Q: What is the target, and where is its site?

A: It is a DUF4145 domain-containing protein from Eubacteriales, possibly just one domain of it. The site spans helices, strands and loops, with acidic side chains beside hydrophobic ones. All structures and binding effects here are computed estimates, untested by experiment.

Q: The target sequence is: MTHYLDRIWLYSEFYGEHLRISVQLHEDGNSYAAFLLLFNILELLCKSLKESDDGNVVSDIKWMLDNALITPEEEAFLNGQDGIRKIRNIMTHRNLYEYCFEDDGIVYSFANSETWDIAYANYAPHIIEIMYNAIVNKG

The starting binder, a nanobody, is: EVQLVESGGGLVQAGESLRLSCAASGSSSRPAVMGWYRQPPGKQREGVAAIGNRGNGQYAESVKGRFAISKANAKNTVYLQMNSLRPEDTAVYYCKVVIRLETYWGQGTQVTVSS

Computed backbone of the complex, before any changes:
């Protein structure tokens, strides 16, 4: 993990520092806030790599695939309806009380703060890795 | 180097109890997430219980009300109290801990429940 964060920091001190803040928020038990910050930095990174403010995060992630910054598997992970995209939509557009996250047969209500600890631990490492890969592939 | 030591498994009769423990060593950081998973004979590994920073357990529906997860932060140790055991609880039980976004798995401990 530290390796990915250090490389992202070299690309942008602002993005790297705020990803470190996101991880620290998670370690301190503030995982909903950690996730909000993580998704915000992902969106800003996409704009920075694309060098354009056009489009939304879904189309920006597709742009990264089309430009060989990420793999098809990485794009599917970020944009797939049953994972990260669902969580992003719930955080911005939905009543948390009505939604659940399932992992290996355990069902977690998004209204419970413990759910965000589990979800962040499950998803954040790969999101950060994809951000690292996109930066490296951009050159 | 992080190491996980699991203990507490064994052979019991249906209706009896067992307590599993899993101690993480080799890190100064507290685990943010800890959990118990199990692999029944001939089946895929499945989640049993998980616990986060607030110490509130979350459970698979099949064990809710019978199993209790807890942790001792000072020892980096997670526990699974398994009450009212049933033959379908027979599995290899694995602990999982997440420390600084790195996931570590235990080696597994066998729990066998005879009728």
């Amino acid at each position: 993990m530290t390796h990915y964060l250090d490389r992202i920091w070299l690309y942008s001190e602002f993005y790297g520092e705020h990803l470190r803040i996101s991880v620290q928020l998670h370690e301190d038990g503030n995982s909903y806030a950690a996730f909000l910050l993580l998704f915000n930095i992902l969106e800003l990174l996409c704009k920075s790599l694309k060098e354009s403010d056009d489009g939304n995060v879904v189309s920006d992630i597709k742009w990264m695939l089309d430009n060989a910054l990420i793999t098809p598997e990485e794009e599917a992970f970020l944009n797939g309806q049953d994972g990260i995209r669902k969580i992003r939509n719930i955080m911005t557009h939905r009543n948390l009380y009505e939604y659940c996250f399932e992992d290996d047969g355990i069902v977690y209500s998004f209204a419970n703060s413990e759910t965000w600890d589990i979800a962040y631990a499950n998803y954040a490492p790969h999101i950060i890795e994809i951000m690292y890969n996109a930066i490296v592939n951009k050159g | 180097e992080v190491q996980l030591v699991e203990s507490g498994g064994g052979l019991v009769q249906a209706g009896e109890s067992l307590r599993l423990s899993c101690a993480a060593s080799g890190s100064s950081s507290r685990p943010a997430v800890m959990g118990w998973y199990r692999q029944p004979p001939g089946k895929q590994r499945e989640g049993v219980a998980a616990i986060g920073n607030r110490g509130n357990g979350q459970y698979a529906e099949s064990v809710k009300g019978r199993f209790a997860i807890s942790k001792a932060n000072a020892k980096n140790t997670v526990y699974l109290q398994m009450n009212s055991l049933r033959p379908e609880d027979t599995a290899v039980y694995y602990c999982k801990v997440v420390i600084r976004l790195e996931t570590y798995w235990g080696q597994g401990t066998q729990v066998t429940v005879s009728s």

How do they meet?

A: Numbering runs sequentially along each chain, without an antibody scheme. The binder's CDR1 loop touches target H26, A121 and their neighbours, CDR2 lies against Y108, E114 and D117, and CDR3 reaches M1, V23 and Y120. Its framework meets target D104. Mutations are always in the binder, and each variant is compared with the parent, the best design so far.

Q: In CDR2, R54 rests against target E114 and hydrogen-bonds to it through its backbone. What's the verdict on R54Y?

A: Neutral: predicted binding is about unchanged, so the parent stays. Tyrosine keeps both contacts and adds target G29 and S113, while binder N56 loses its bond to E114. Arginine's charge seems dispensable here.

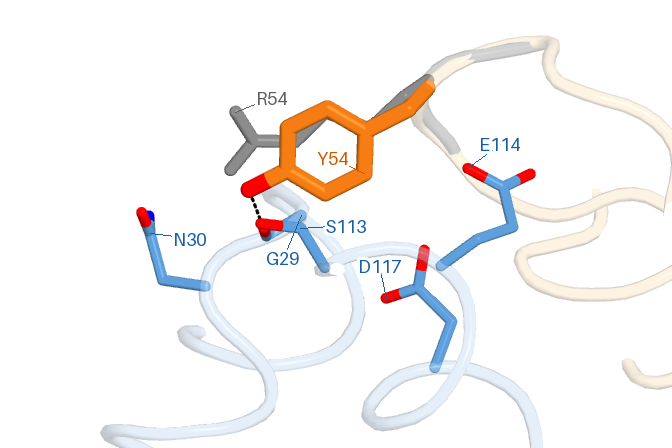
R54Y near target G29, S113 and E114, with the old side chain gray, the new one orange and target residues blue. Only one of the repeated predictions is pictured each time, with dashes for its possible hydrogen bonds; a bond that most other predictions lack is treated as absent in the text.

Q: In CDR3, K96 grazes target N122, and R100 grazes M1 and E27. Are K96T and R100I together likely to make the binder stickier?

A: No, it is predicted to be far less sticky, and both are dropped. No reliable bound structure emerges. Such faint contacts don't explain the loss, though either residue might support the loop's shape.

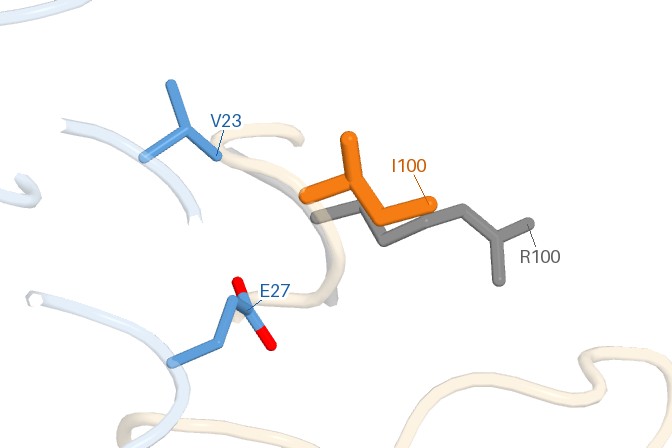
R100I near target V23 and E27.

Q: L101 in CDR3 nestles against target M1, V23, Y120 and P125. Does L101Y make the binder stickier when paired with R54Q, beside target E114?

A: No, far less sticky in the prediction, so neither is kept. The complex cannot be modelled with confidence. Tyrosine may be too bulky for leucine's hydrophobic patch, but its effect can't be separated from the glutamine's.

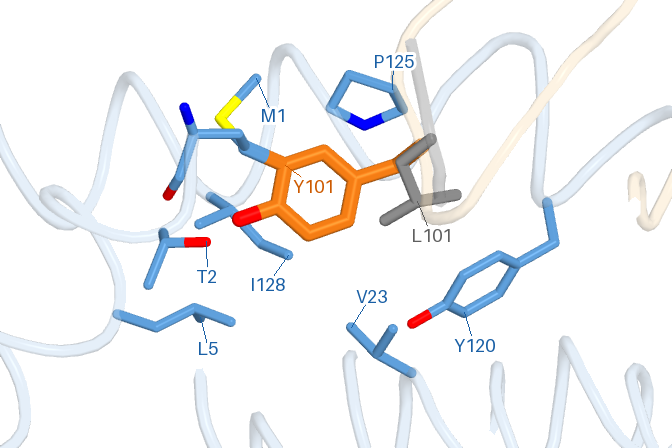
L101Y near target M1, V23, Y120 and P125.

Q: A32 in CDR1 touches target H26. N53 in CDR2 touches G29 and hydrogen-bonds to D117 and the H26 backbone. Following A32S and N53R, how does the binder compare with the parent?

A: It is predicted to bind better and becomes the parent. Serine adds a hydrogen bond to target H26. Arginine forms a salt bridge with E27 and bonds to the backbones of H26 and E27. Either mutation could supply the gain, since both plausibly suit this polar edge.

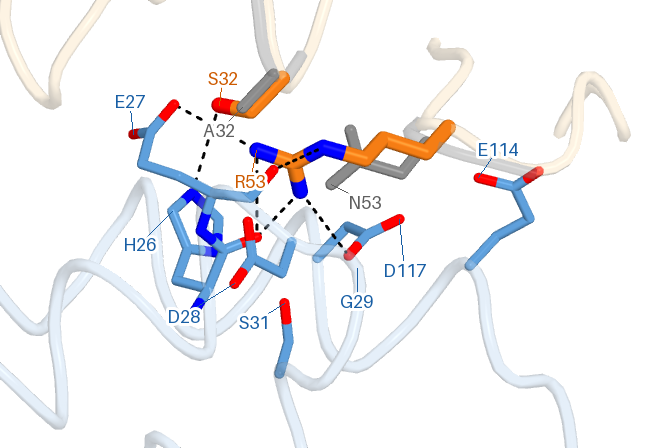
A32S and N53R near target H26, E27 and D117.

Q: The backbone of G52 in CDR2 hydrogen-bonds to target E114. How does G52D affect the thermodynamic favourability of binding?

A: The computed favourability goes down, so glycine stays. Aspartate puts a negative charge beside target E114, and binder V33 loses contact with D117 and A121. Repulsion and crowding are likely causes.

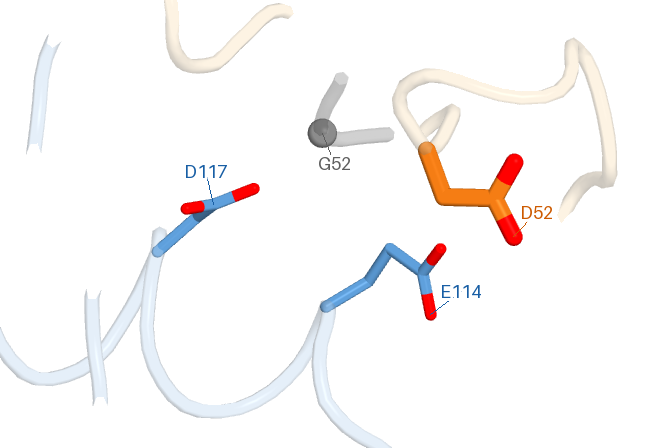
G52D near target E114 and D117.

Q: S32 now bonds to target H26, while Y59 in CDR2 only brushes I106 and V107. Good or bad for binding: S32G with Y59K?

A: Bad, as predicted, and the pair is discarded. Glycine has no lasting target contact, and lysine merely brushes I106. Losing the H26 bond may matter, although Y59K could contribute.

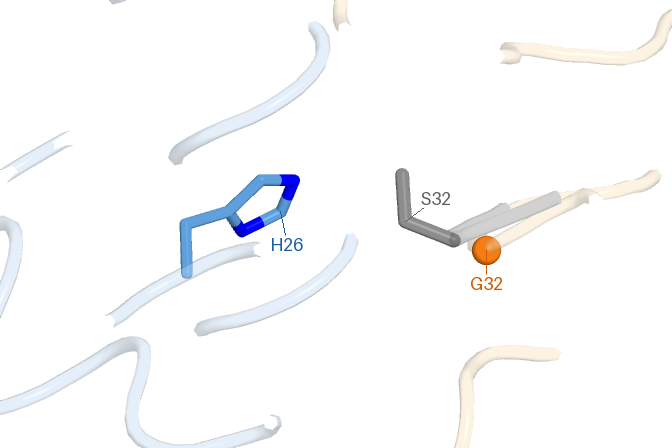
S32G near target H26.

Q: Q58 in CDR2 lies against target Y108. What's the verdict on Q58F?

A: Favourable: predicted binding improves, and this is the new parent. Phenylalanine keeps target Y108 and also reaches N112, E114 and I118. Its ring probably covers this partly hydrophobic surface well enough to outweigh the backbone bonds lost at binder positions 52 and 53.

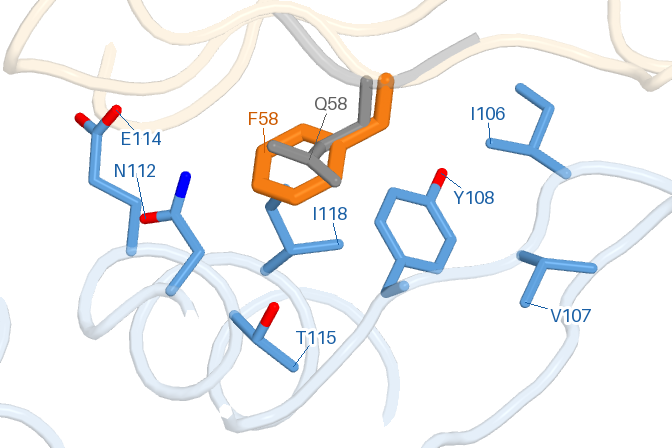
Q58F near target Y108, N112, E114 and I118.

Q: G52 now barely reaches target E114. Is G52N likely to make the binder stickier?

A: No, it is expected to be far less sticky, so glycine remains. Asparagine hydrogen-bonds to target E114 and D117, but binder A50, R54 and N56 each lose a contact. Even without a charge, a side chain this large may push the loop out of place.

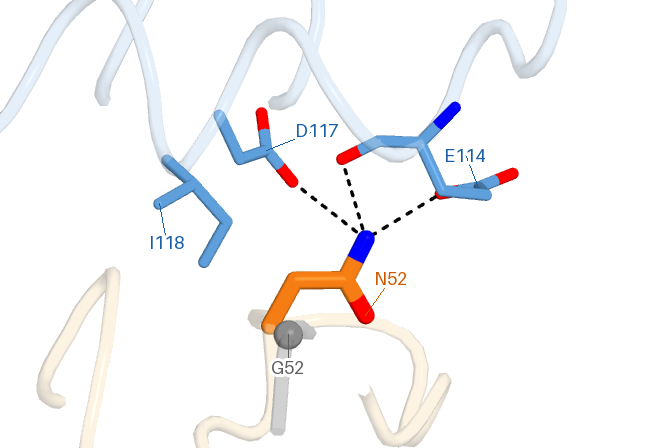
G52N near target E114, D117 and I118.

Q: F58 covers target Y108, N112, E114 and I118, and K96 still grazes N122. Does F58W with K96L make the binder stickier?

A: No, the prediction is less sticky, and the parent stands. Tryptophan loses target E114, leucine makes no stable contact, and binder R53 loses its salt bridge to E27. The larger ring may shift CDR2, or removing lysine may unsettle CDR3.

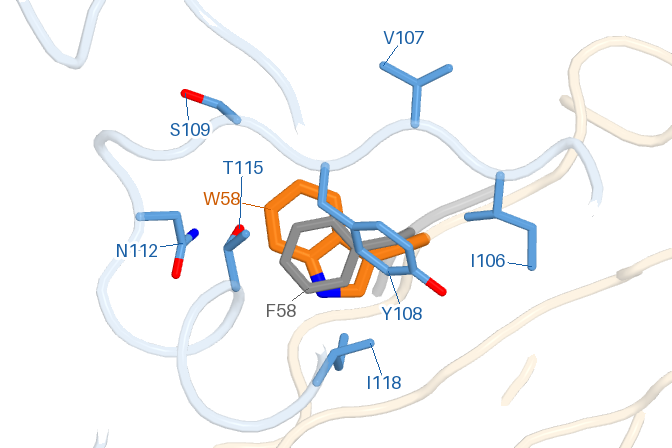
F58W near target Y108, N112 and I118.

Q: L101 currently contacts target V23, H26, Y120, A121 and P125. Following L101F, how does the binder compare with the parent?

A: Its predicted binding is far worse, so leucine stays. Phenylalanine keeps those neighbours and adds target M1, yet binder S32 loses its bond to H26, and E102 its bond to M1. The rigid ring probably fits poorly and displaces nearby residues, consistent with the earlier tyrosine variant.

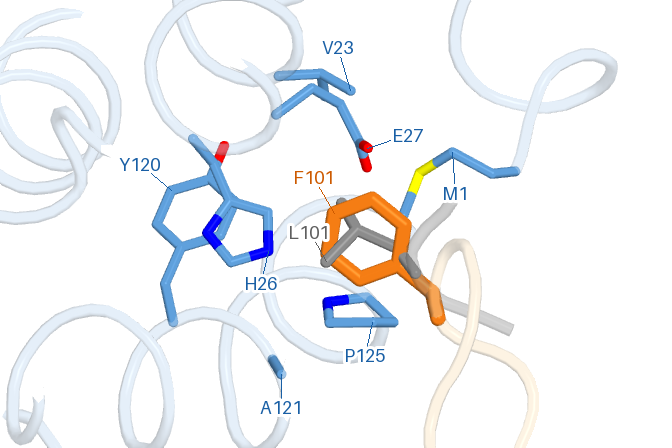
L101F near target M1, V23, H26, Y120 and P125.

Q: R53 forms salt bridges with target E27 and D117, and F58 covers the Y108 patch. How do R53S and F58N together affect the favourability of binding?

A: It is essentially unaffected in the prediction, and the parent is retained. Serine hydrogen-bonds to target D117, while asparagine touches only Y108. Binder V33, G52 and L101 regain contacts, which may offset the lost ring and salt bridges.

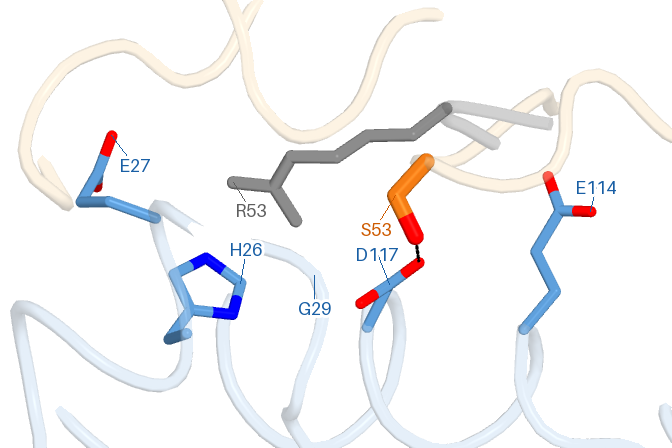
R53S near target H26, E27 and D117.

Q: S32 bonds to target H26, and R53 to the H26 and E27 backbones, besides its salt bridges. Good or bad for binding: S32Q with R53K?

A: Bad, by the estimate, so neither carries forward. Glutamine still bonds to target H26 but no longer sits snugly against it. Lysine keeps only a backbone bond to E114. Positive charge apparently doesn't ensure a salt bridge, though either mutation could cause the decline.

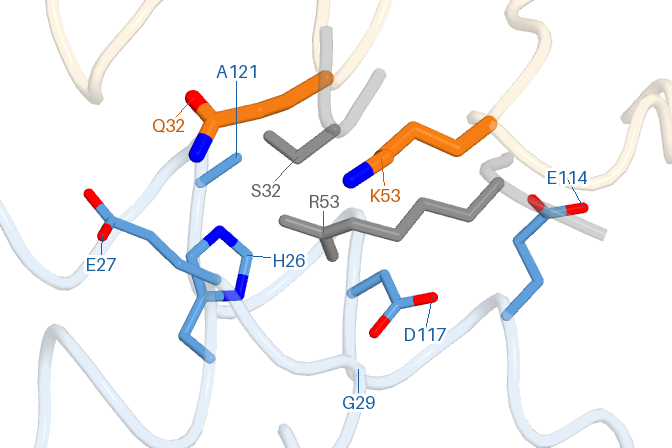
S32Q and R53K near target H26, E27 and E114.

Q: R53 pairs with target E27 and D117, and R54 rests on E114. What's the verdict on R53I with R54K?

A: Favourable, with stronger predicted binding, and both enter the parent. Isoleucine gives up the salt bridges and lies against target H26, E27, G29 and D117, with a backbone bond to D117. Lysine keeps the E114 contacts. Close packing may replace charge pairing here, but neither mutation can be credited alone.

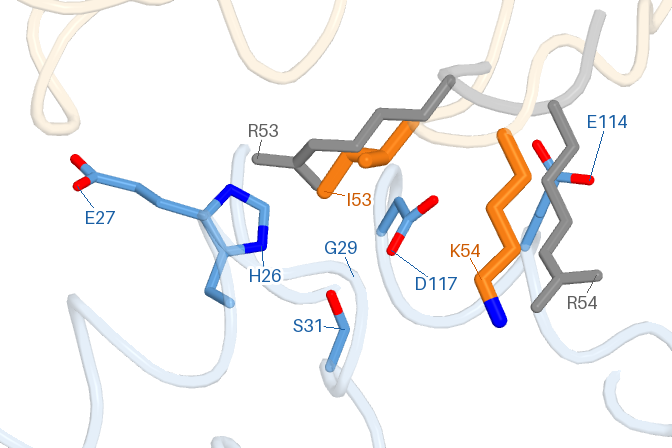
R53I and R54K near target H26, E27, G29, E114 and D117.

Q: S29 in CDR1 has no regular target contact, while K54 touches and bonds to target E114. Are S29Y and K54I likely to make the binder stickier?

A: No, less sticky is the prediction, and both are set aside. Tyrosine finds no steady partner, and isoleucine preserves the E114 contacts. Binder R100 gains a salt bridge to target E27, while E102 loses packing against M1. These shifts don't clearly explain the result.

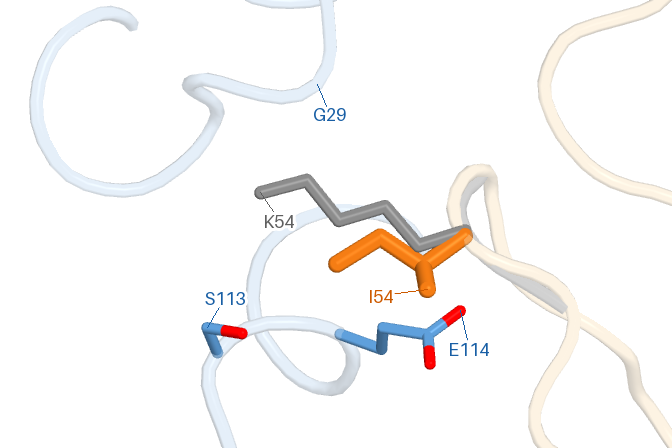
K54I near target G29, S113 and E114.

Q: G55 and N56 in CDR2 both bond to target E114 through their backbones, and N56 also leans on it. Does G55L with N56T make the binder stickier?

A: No, it is modelled as far less sticky, so the parent holds. Both backbone bonds survive and threonine adds a side-chain bond to E114, so contacts don't account for the drop. The turn may need glycine's flexibility or be strained by branched threonine.

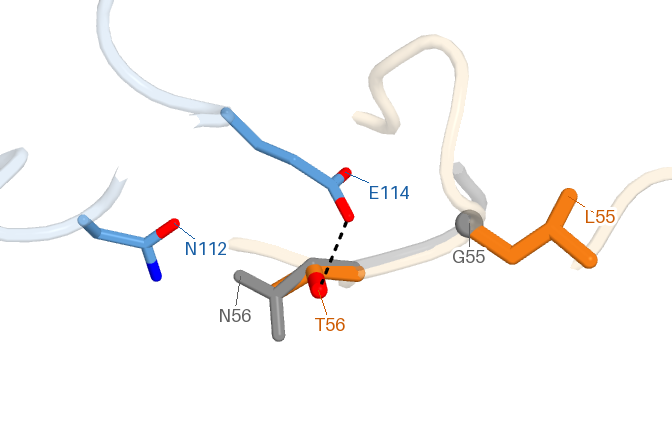
G55L and N56T near target N112 and E114.

Q: I53 lies against target H26, E27, G29 and D117. Following I53S, how does the binder compare with the parent?

A: It is predicted to bind comparably, and isoleucine stays. Serine trades that packing for a side-chain bond to target D117 and a backbone bond to E114. This position apparently accepts either nonpolar packing or hydrogen bonding.

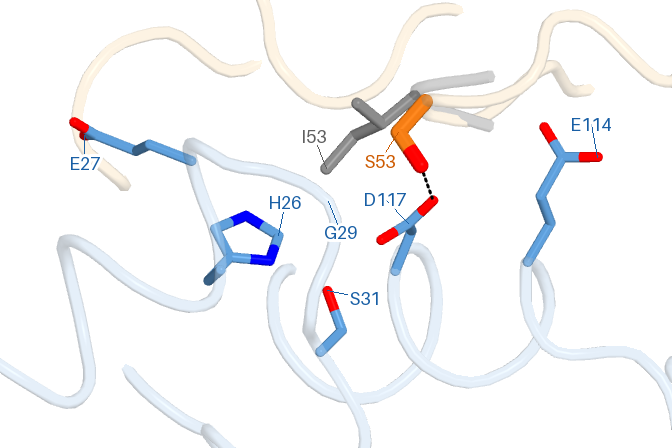
I53S near target H26, E27, E114 and D117.

Q: N56 contacts target E114, and E102 in CDR3 touches M1 and bonds to its backbone. How do N56R and E102Y affect the favourability of binding?

A: The computed favourability is about the same, leaving the parent in place. Arginine keeps target E114 and adds N112, while tyrosine loses M1. The effects may cancel, or both may be minor.

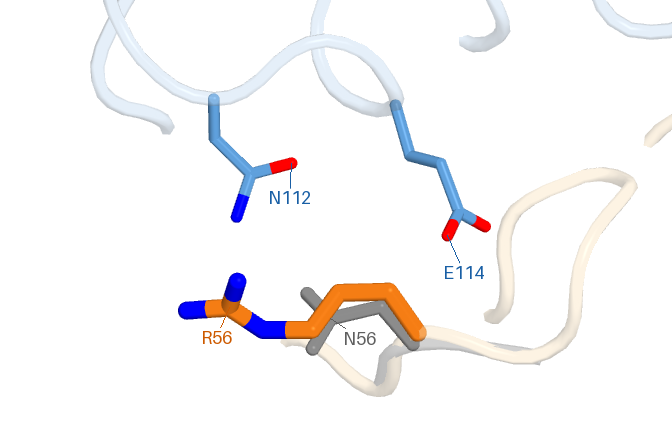
N56R near target N112 and E114.

Q: In CDR2, I51 skims target I118, and G52 skims E114 and D117. Good or bad for binding: I51L with G52S?

A: Neither, in the prediction, so they aren't adopted. Leucine remains marginal. Serine hydrogen-bonds to target E114 and D117, while binder I53 loses H26 and E27. Serine may be small enough to fit where aspartate and asparagine are not.

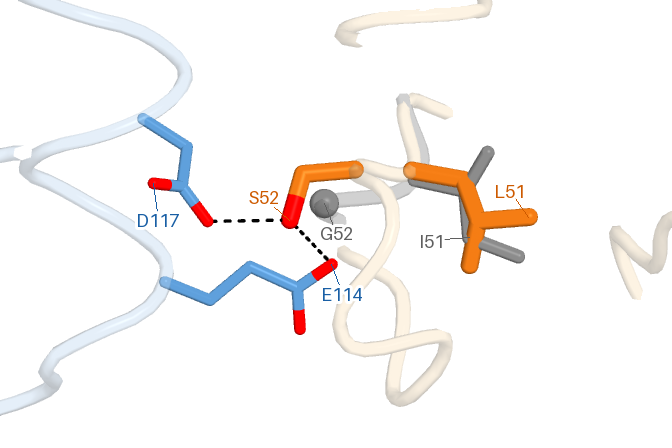
I51L and G52S near target E114 and D117.

Q: Which design is best overall?

A: The one carrying A32S, N53I, R54K and Q58F. It is predicted to bind far better than the start, with a confidently modelled interface.

Its sequence is: EVQLVESGGGLVQAGESLRLSCAASGSSSRPSVMGWYRQPPGKQREGVAAIGIKGNGFYAESVKGRFAISKANAKNTVYLQMNSLRPEDTAVYYCKVVIRLETYWGQGTQVTVSS

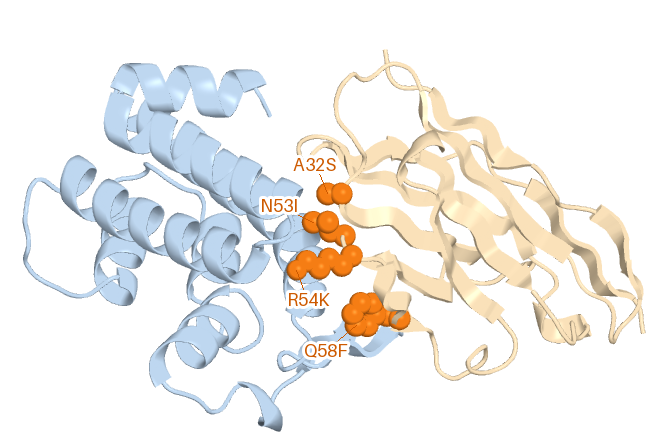
The whole final complex, with the target pale blue, the binder pale orange and side chains that differ from the start as orange spheres.

Q: What does this target want from a binder?

A: The predictions favour a CDR2 whose backbone at 54 to 56 bonds to target E114, with phenylalanine at 58 over Y108. They favour leucine at 101 against target V23 and Y120, and probably serine at 32 against H26. Binder V33 and V98 supply small hydrophobic contacts around target A121, while Y37 and G47 hold D104.

Despite the nearby acids, positive charge seems optional: binder position 53 accepts isoleucine or serine, and 54 tolerates tyrosine. Position 52 does best with glycine or perhaps serine.

The predictions argue against aspartate or asparagine at 52 and aromatic rings at 101. Less certainly, since the evidence comes from paired mutations, they favour keeping G55, K96 and R100. Extra contacts can accompany worse predicted binding, so a side chain probably needs to fit without disturbing its neighbours.